# Shaping a nanobody against a predicted DNA-binding protein from Desulfobacula

The target, a predicted DNA-binding protein from Desulfobacula, or possibly one domain of it: MDTATFIKVSRKALGLTQDQLSPLINKKRYNISFYESGKTTPPGDVVLKIIQLRFPELCLSDTHSKSEDNPKTGKKQTESPKMLVA

The starting nanobody: QVQLVESGGGLVQAGGSLRLSCAASGSSFIFLYSGWYRQAPGKQRELVATIYGDGTTEYADSVKGRFTISRDNAKNTVYLQMNSLKPEDTAVYYCRHLLAYDGTYHSYWGQGTQVTVSS

The two are predicted to dock like this:
């Protein structure tokens, strides 16, 4: 699977338009359109952000889940978006 | 801002069924990802079922054909229908949502609900 196809398939799996994806990865809609058509190679940090959204188990660090993922309490847990790779 | 309420766990005999619910309340958001996880005593937490924003689903091999994840967007609720339950399905089940709002995304976990399958 090439990068252009990966970005498009991942965006569609998340149920997002290009405009909705734009703020989540801090790229303009026209950048996303160029990435998905293969006209422009996306930067590595864009690909990683999309991996984190599509496959959160692969990229979220164990370190930030330890204190906020206490299932014993059963209370609401909120995570601020932090990119461990970025 | 967002609160998760899980329900539907309990004790059931082998071969029986349960339906877990995980409602998300609060401000407007878009579901990017929802998943059900389980953790049996002395074992690692495992991903059981996933539903993505477009409604596509994925399952662990151990539950394929027996469990079904679904989402009701009008109620902001994700369900796990568990059929043909086995004693090895006994665990605490957790829902997780990845939600988009306010120009970013957030991950939330439910409190956990016990499922016990007796022989």
């Amino acid at each position: 699977m090439d990068t252009a196809t990966f970005i498009k398939v991942s965006r569609k799996a998340l149920g997002l338009t290009q405009d909705q994806l734009s703020p989540l990865i801090n790229k303009k809609r026209y950048n996303i359109s160029f990435y998905e058509s293969g006209k422009t190679t996306p930067p590595g940090d864009v690909v990683l952000k999309i991996i984190q959204l599509r496959f959160p188990e692969l990229c979220l660090s164990d370190t930030h889940s330890k204190s906020e993922d206490n299932p014993k309490t059963g209370k609401k847990q909120t995570e601020s978006p932090k990119m461990l790779v970025a | 801002q967002v609160q998760l309420v899980e329900s539907g766990g309990g004790l059931v005999q082998a071969g029986g069924s349960l339906r877990l619910s995980c409602a998300a309340s609060g401000s407007s958001f878009i579901f990017l990802y929802s998943g059900w996880y389980r953790q049996a005593p002395g074992k690692q937490r495992e991903l059981v079922a996933t539903i993505y924003g477009d409604g596509t689903t994925e399952y662990a091999d151990s539950v394929k054909g027996r469990f079904t994840i679904s989402r009701d967007n009008a109620k902001n609720t994700v369900y796990l229908q568990m059929n043909s339950l086995k004693p090895e399905d006994t665990a605490v089940y957790y829902c997780r949502h990845l939600l988009a709002y306010d120009g970013t995304y957030h991950s939330y976990w439910g409190q956990g609900t016990q499922v016990t399958v007796s022989s």

The site on the target spans a largely helical stretch from Lys12 to Leu24, another from Gln52 to Glu57, and a lysine-rich loop from Glu68 to Thr78. Residues are numbered sequentially along each chain, without an antibody numbering scheme.

All structures and binding effects here come from computation, not experiment. Each step makes substitutions in the reference, the best nanobody so far. Initially this is the starting sequence, which cannot be placed reliably on the target.

## Tyr33His

What happens when histidine replaces Tyr33 in CDR1? Predicted affinity rises, and this variant becomes the reference. The nanobody now has a defined position, with His33 hydrogen-bonding to the backbone of target Leu53 and resting against target Arg54 and Pro56. The smaller ring may suit this spot because it brings a polar nitrogen close to the backbone.

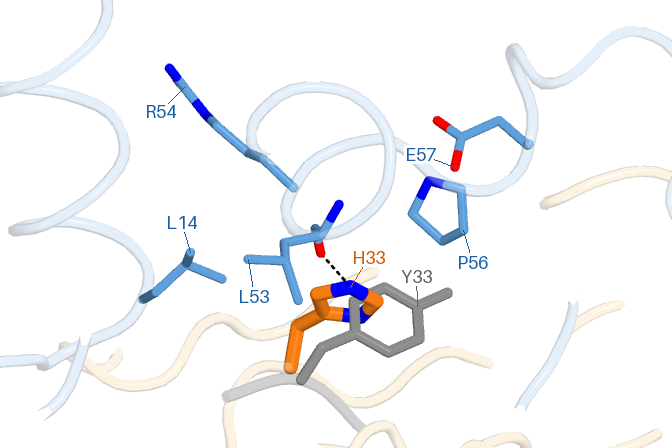
Tyr33His, with the old side chain gray, the new one orange, and target residues including Leu53, Arg54 and Pro56 blue. The close-ups each come from a single predicted structure, whose polar contacts are dashed; the description keeps to bonds found in a majority of the models.

## His106Ser

How does serine compare with His106 in CDR3? The substitution is predicted to be deleterious, so histidine stays. His106 has no consistent partner in the reference, yet the complex becomes uncertain without it. The contacts do not explain the loss.

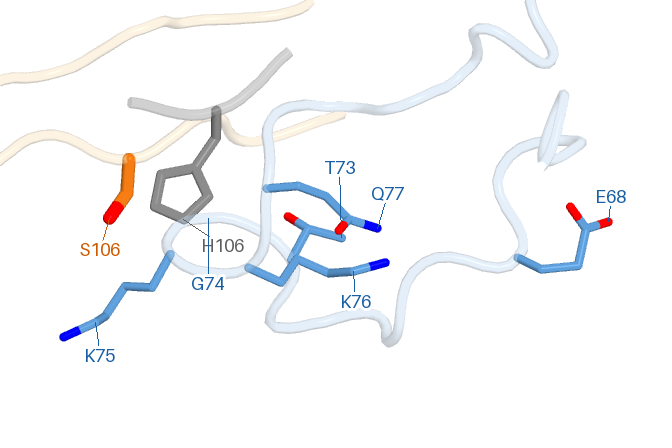
His106Ser beside target Glu68, Lys75 and Lys76.

## Thr104Gly

What follows from removing the side chain of Thr104 in CDR3? The modelled interaction gets weaker, and the reference stands. Threonine only grazes target Leu24, but the glycine variant has no reliable placement. Added loop flexibility may matter more than that faint contact.

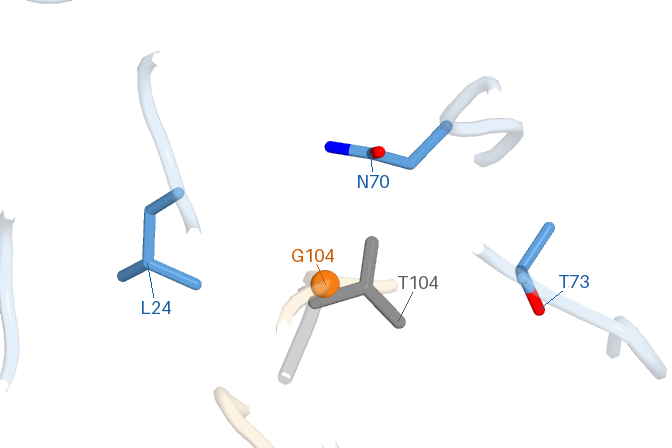
Thr104Gly, overlaid on the earlier pose, near target Leu24, Asn70 and Thr73.

## Tyr105Trp

What does a larger aromatic ring do at CDR3 position 105? It is predicted to diminish binding and is dropped. Tyr105 lies against target Leu24 and Leu53, whereas tryptophan yields no dependable arrangement. Its double ring may be too bulky for the space beside these leucines.

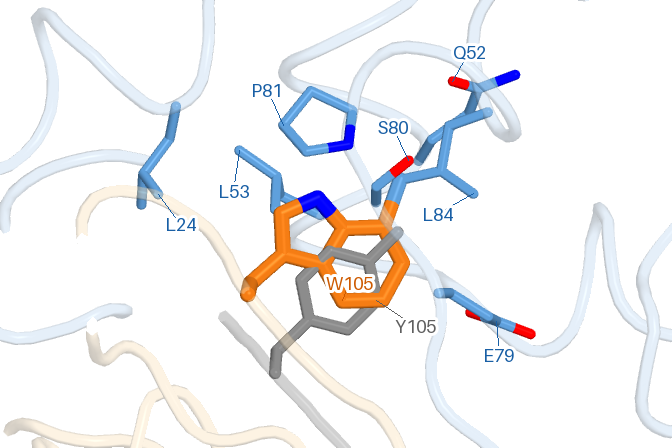
Tyr105Trp with target Leu24, Gln52 and Leu53.

## Leu32Tyr/Gly103Ser

How do tyrosine in CDR1 and serine in CDR3 fare together? Predicted affinity falls sharply, and neither is kept. In the reference, Leu32 nestles against target Leu16 and Leu24, while Gly103 skims target Pro23 and Leu24. The variant cannot be positioned with confidence, and either enlargement could be responsible.

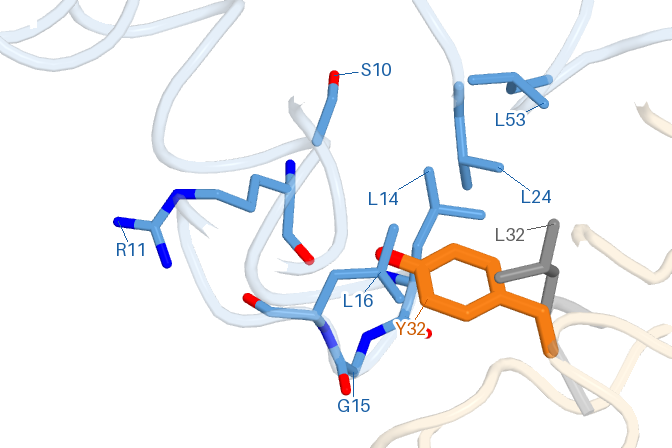
Leu32Tyr, overlaid on the earlier pose, among target Leu14, Leu16, Leu24 and Leu53.

## Thr104Ser/Tyr108Trp

What comes of shrinking one CDR3 residue and enlarging another? The pair is predicted to be deleterious and is set aside. Position 104 still brushes target Leu24, and position 108 still lacks a regular partner.

The nanobody moves, however. Its Tyr37 gains a hydrogen bond and its Arg96 a salt bridge, both to target Glu57, while His33 loses contact with target Arg54. New polar contacts do not guarantee a better prediction.

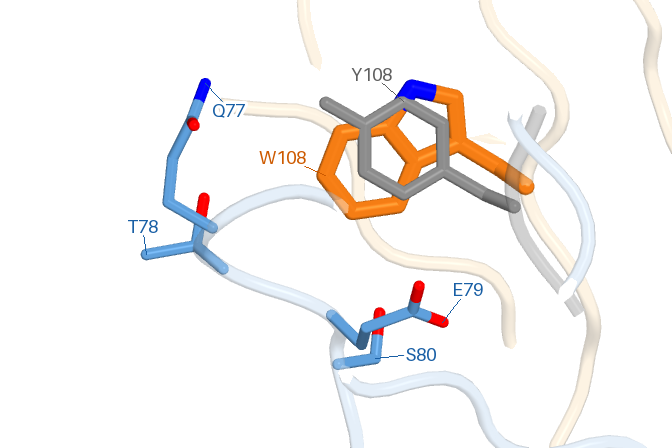
Tyr108Trp near target Gln77, Thr78, Glu79 and Ser80.

## Gly53Thr

What is the effect of threonine at CDR2 position 53? The modelled interaction gets much weaker, so the reference is unchanged. Gly53 forms a backbone-to-backbone hydrogen bond with target Ala13, and with threonine no clear binding arrangement emerges. A side chain that branches right beside the backbone may disfavor the shape this bond requires.

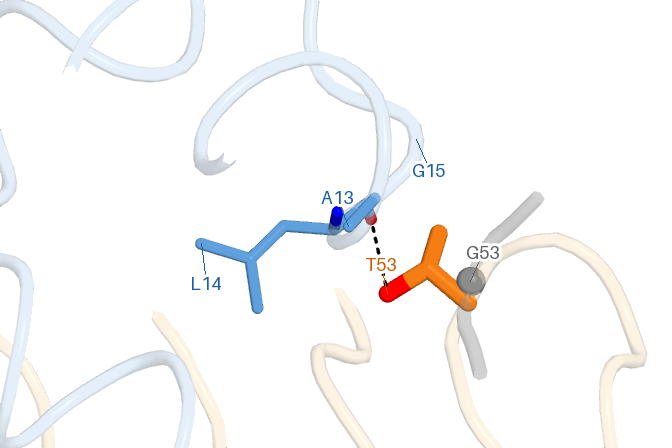
Gly53Thr beside target Ala13, Leu14 and Gly15.

## Leu32Tyr

What does Leu32Tyr do on its own? It is predicted to diminish binding greatly and is discarded. Leucine's fit against target Leu16 and Leu24 gives way to an ill-defined complex, even without Gly103Ser. A rigid ring with a polar tip probably fits poorly in this aliphatic patch.

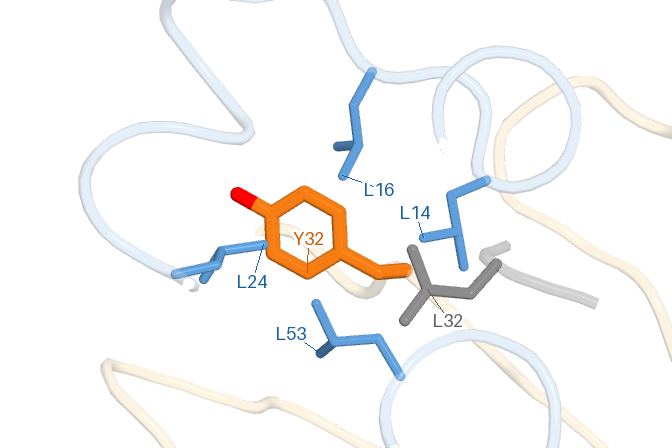
Leu32Tyr facing target Leu14, Leu16, Leu24 and Leu53.

## Leu32Ile

How does leucine's isomer perform at the same position? Predicted affinity falls, and Leu32 remains. Isoleucine matches it in size and is also hydrophobic, yet the variant finds no secure placement. Packing against target Leu16 and Leu24 seems to depend on where the side chain branches.

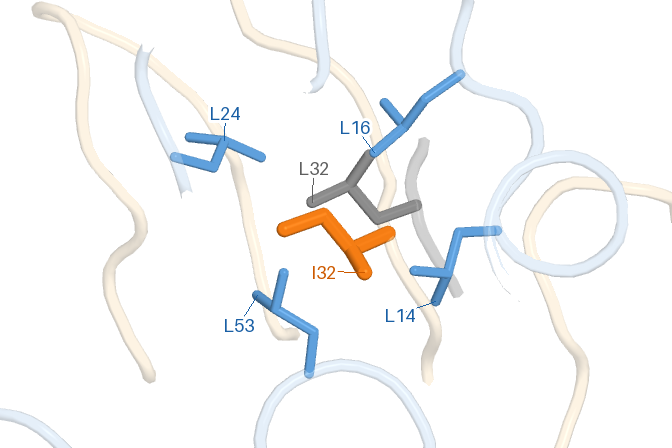
Leu32Ile with target Leu14, Leu16, Leu24 and Leu53.

## Gly53Asn

What does asparagine do in place of Gly53? It is predicted to boost binding and joins the reference. Asn53 preserves the backbone hydrogen bond to target Ala13 and adds contact with target Leu14 and Gly15. Unlike threonine, asparagine readily adopts backbone shapes typical of glycine, which may explain the contrast.

As the nanobody resettles, its Tyr52 meets target Arg54 and hydrogen-bonds to that residue's backbone. In exchange, His33 leaves target Arg54, and the nanobody's Leu32 and Ala100 leave target Leu24.

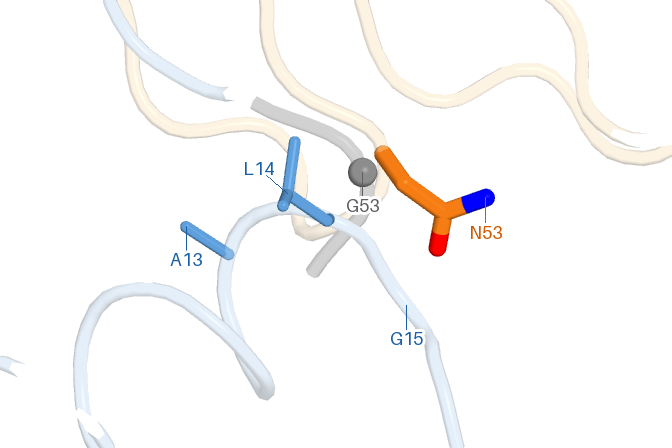
Gly53Asn alongside target Ala13, Leu14 and Gly15.

## Leu32Met

How does flexible methionine compare with Leu32? The modelled interaction becomes far weaker, so leucine is retained. Leu32 now sits against target Leu14 and Leu16, while the methionine variant has no trustworthy orientation. A longer, unbranched chain may fill that space less snugly.

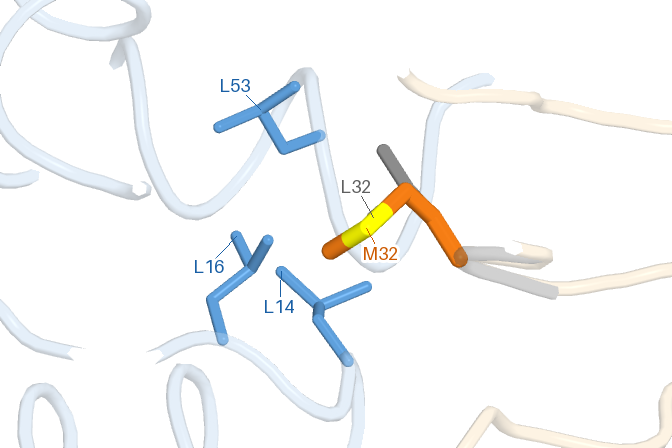
Leu32Met, overlaid on the earlier pose, with target Leu14, Leu16 and Leu53.

## Tyr52Pro/Thr104Ser

What results from pairing proline in CDR2 with serine in CDR3? Predicted affinity falls steeply, and both are rejected. Tyr52 contacts target Ala13 and Arg54 and bonds to the latter's backbone, whereas Thr104 merely brushes target Leu24. The variant's placement is unresolved. Losing tyrosine looks the likelier cause, but this step cannot separate the two.

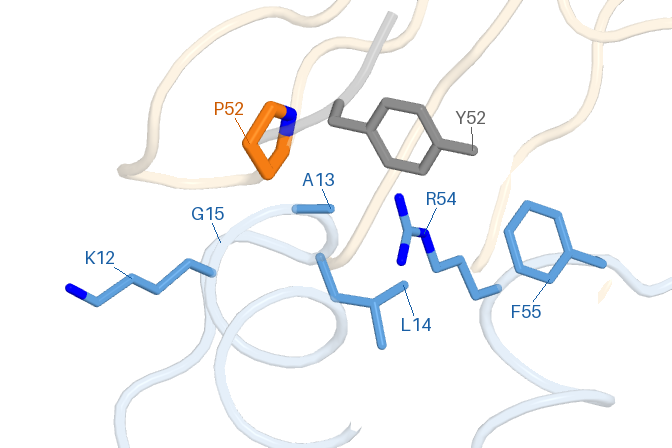
Tyr52Pro near target Ala13, Arg54 and Phe55.

## Asp54Asn/Glu58Asp

What happens when two acidic CDR2 residues change? The combination is predicted to be beneficial, and both substitutions carry forward. In an adjusted pose, Asn54 keeps aspartate's packing and backbone hydrogen bond with target Ala13 and also reaches target Lys12. The shorter Asp58 gives up glutamate's faint contact with target Arg54 and Phe55. The added packing may help, though neither substitution can be credited alone.

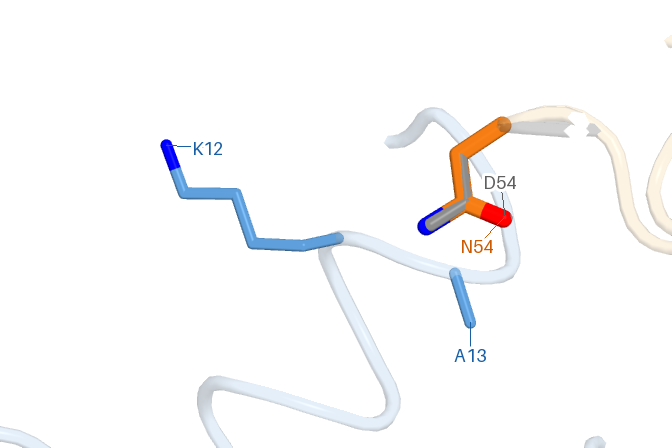
Asp54Asn beside target Lys12 and Ala13, with the old nanobody overlaid on the new pose.

## Leu32Ile/Thr104Val

How do isoleucine in CDR1 and valine in CDR3 behave together? They are predicted to diminish binding severely, and the reference holds. Leu32 lies against target Leu14 and Leu16, and Thr104 is at the edge of target Leu24. With both replaced, the complex is too uncertain to assign contacts.

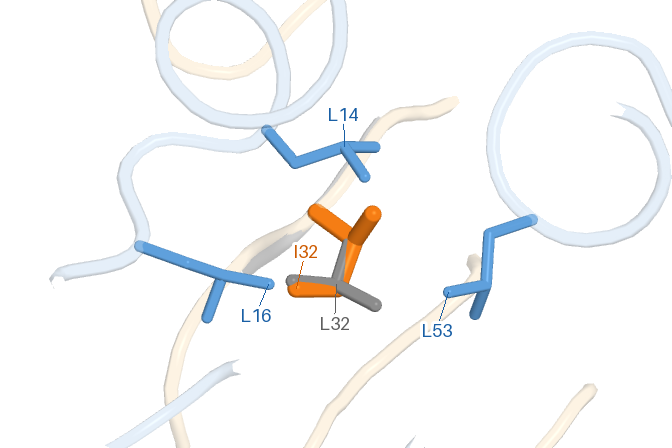
Leu32Ile, overlaid on the earlier pose, near target Leu14, Leu16 and Leu53.

## Leu32Ile alone

What does isoleucine do by itself in the current reference? The modelled interaction gets much weaker, so Leu32 stays. The nanobody again lacks a settled position, showing that Thr104Val is not needed for a large loss. The penalty exceeds that of the first isoleucine step, perhaps because this pose relies more on the fit against target Leu14 and Leu16.

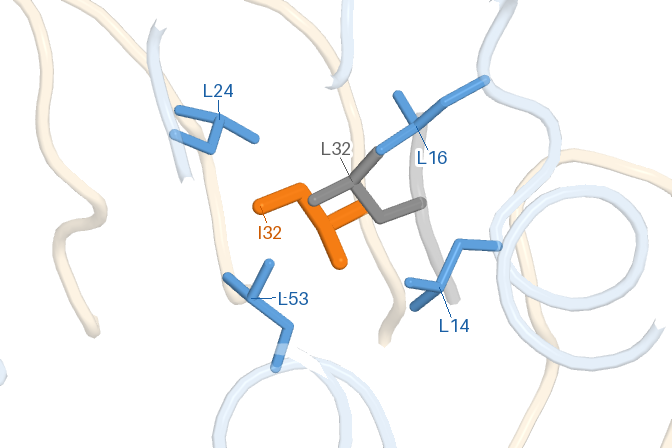
Leu32Ile amid target Leu14, Leu16, Leu24 and Leu53.

## Tyr52Gln

How does glutamine compare with Tyr52 in CDR2? It is predicted to be strongly deleterious and is not adopted. Gln52 hydrogen-bonds to target Arg54 but lacks the ring's packing against target Ala13 and Arg54.

The nanobody repositions: its His33 trades the bond to target Leu53's backbone for one to target Glu57, and its Asn54 parts from target Lys12. The ring may therefore help to align neighboring contacts.

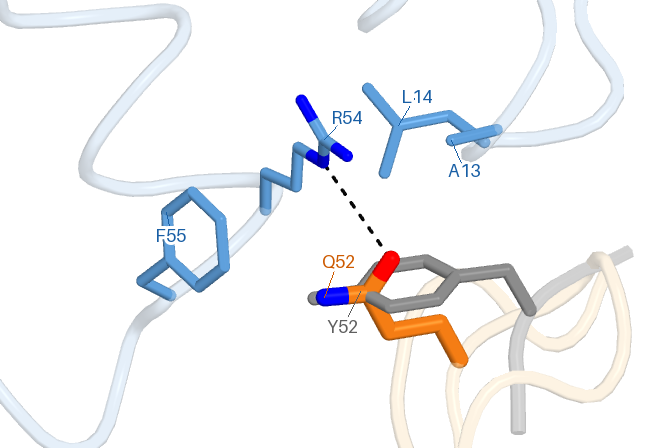
Tyr52Gln with target Ala13, Leu14, Arg54 and Phe55.

## Leu32Thr

What does a small polar residue do at position 32? Predicted affinity falls a long way, and leucine is kept. No convincing complex forms in the model. Threonine is probably too short and polar to cover target Leu14 and Leu16 as leucine does, and it shares isoleucine's early branch.

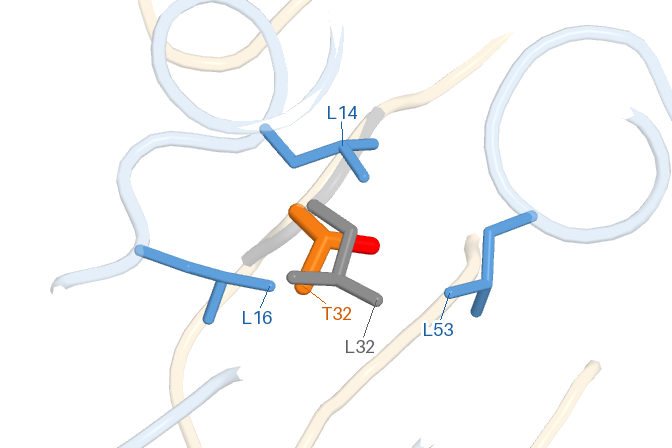
Leu32Thr, overlaid on the earlier pose, beside target Leu14, Leu16 and Leu53.

## Ser28Asp/Ser34Ala

What comes of replacing two CDR1 serines? The modelled interaction gets stronger, and the pair enters the reference. The nanobody's placement changes, but neither position consistently touches the target before or after, so direct contacts offer no explanation. An effect on loop shape or overall charge is possible, and the individual contributions are unknown.

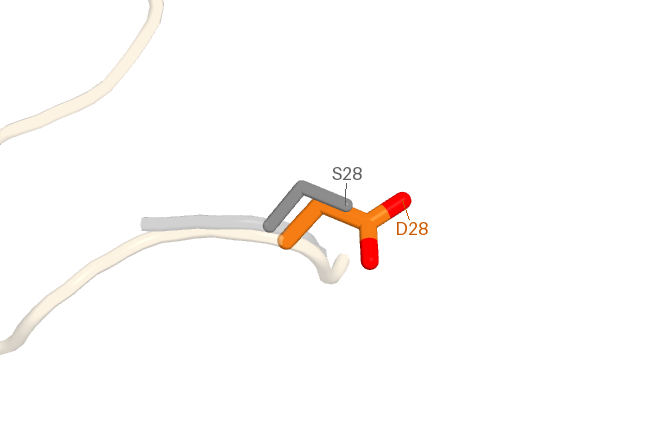
Ser28Asp, with the old nanobody overlaid on the new pose and no target residue near enough to draw.

## The resulting design

The best design carries Ser28Asp/Tyr33His/Ser34Ala/Gly53Asn/Asp54Asn/Glu58Asp. It is predicted to bind far better than the starting nanobody, and its interface is modelled with confidence.

Its sequence: QVQLVESGGGLVQAGGSLRLSCAASGSDFIFLHAGWYRQAPGKQRELVATIYNNGTTDYADSVKGRFTISRDNAKNTVYLQMNSLKPEDTAVYYCRHLLAYDGTYHSYWGQGTQVTVSS

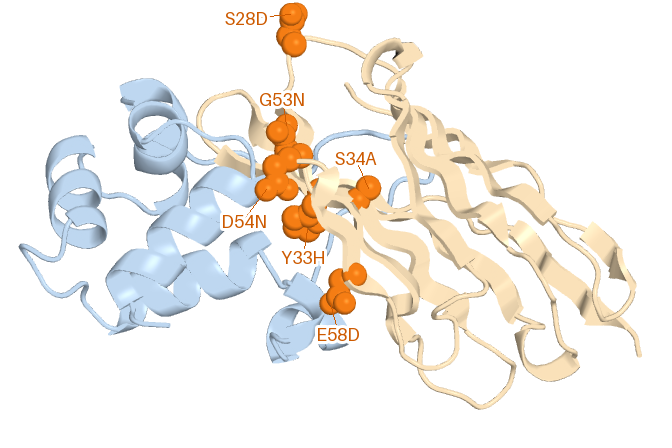
The whole final complex, with the target pale blue, the nanobody pale orange, and side chains that differ from the start as orange spheres.

## What this target wants from a binder

The predictions favor closely fitted hydrophobic side chains combined with hydrogen bonds to the target's backbone. In CDR1, that means leucine at position 32 against target Leu14 and Leu16, and histidine at 33 bonding to target Leu53. Nearby, the nanobody's Ile30 covers target Leu16 and Gln20. In CDR2, they favor tyrosine at 52 across target Ala13 and Arg54, and asparagine at 53, with the backbones of positions 53 and 54 bonded to target Ala13. Asn54 with Asp58, and Asp28 with Ala34, are supported only as pairs.

In CDR3, Leu98 and Tyr105 offer hydrophobic surfaces to target Leu53, while the rings of Tyr101, His106 and Tyr108 gather around target Lys76. The nanobody's Arg96, Leu47, Trp109 and Gln111 extend the interface to target Pro56, Glu57, Pro71 and Lys72, respectively.

The predictions argue against replacing Leu32, even with isoleucine or methionine, against removing the ring at 52, and against threonine at 53. They also favor leaving CDR3 positions 104 to 106 as they are, since glycine at 104, tryptophan at 105 and serine at 106 each lower predicted affinity.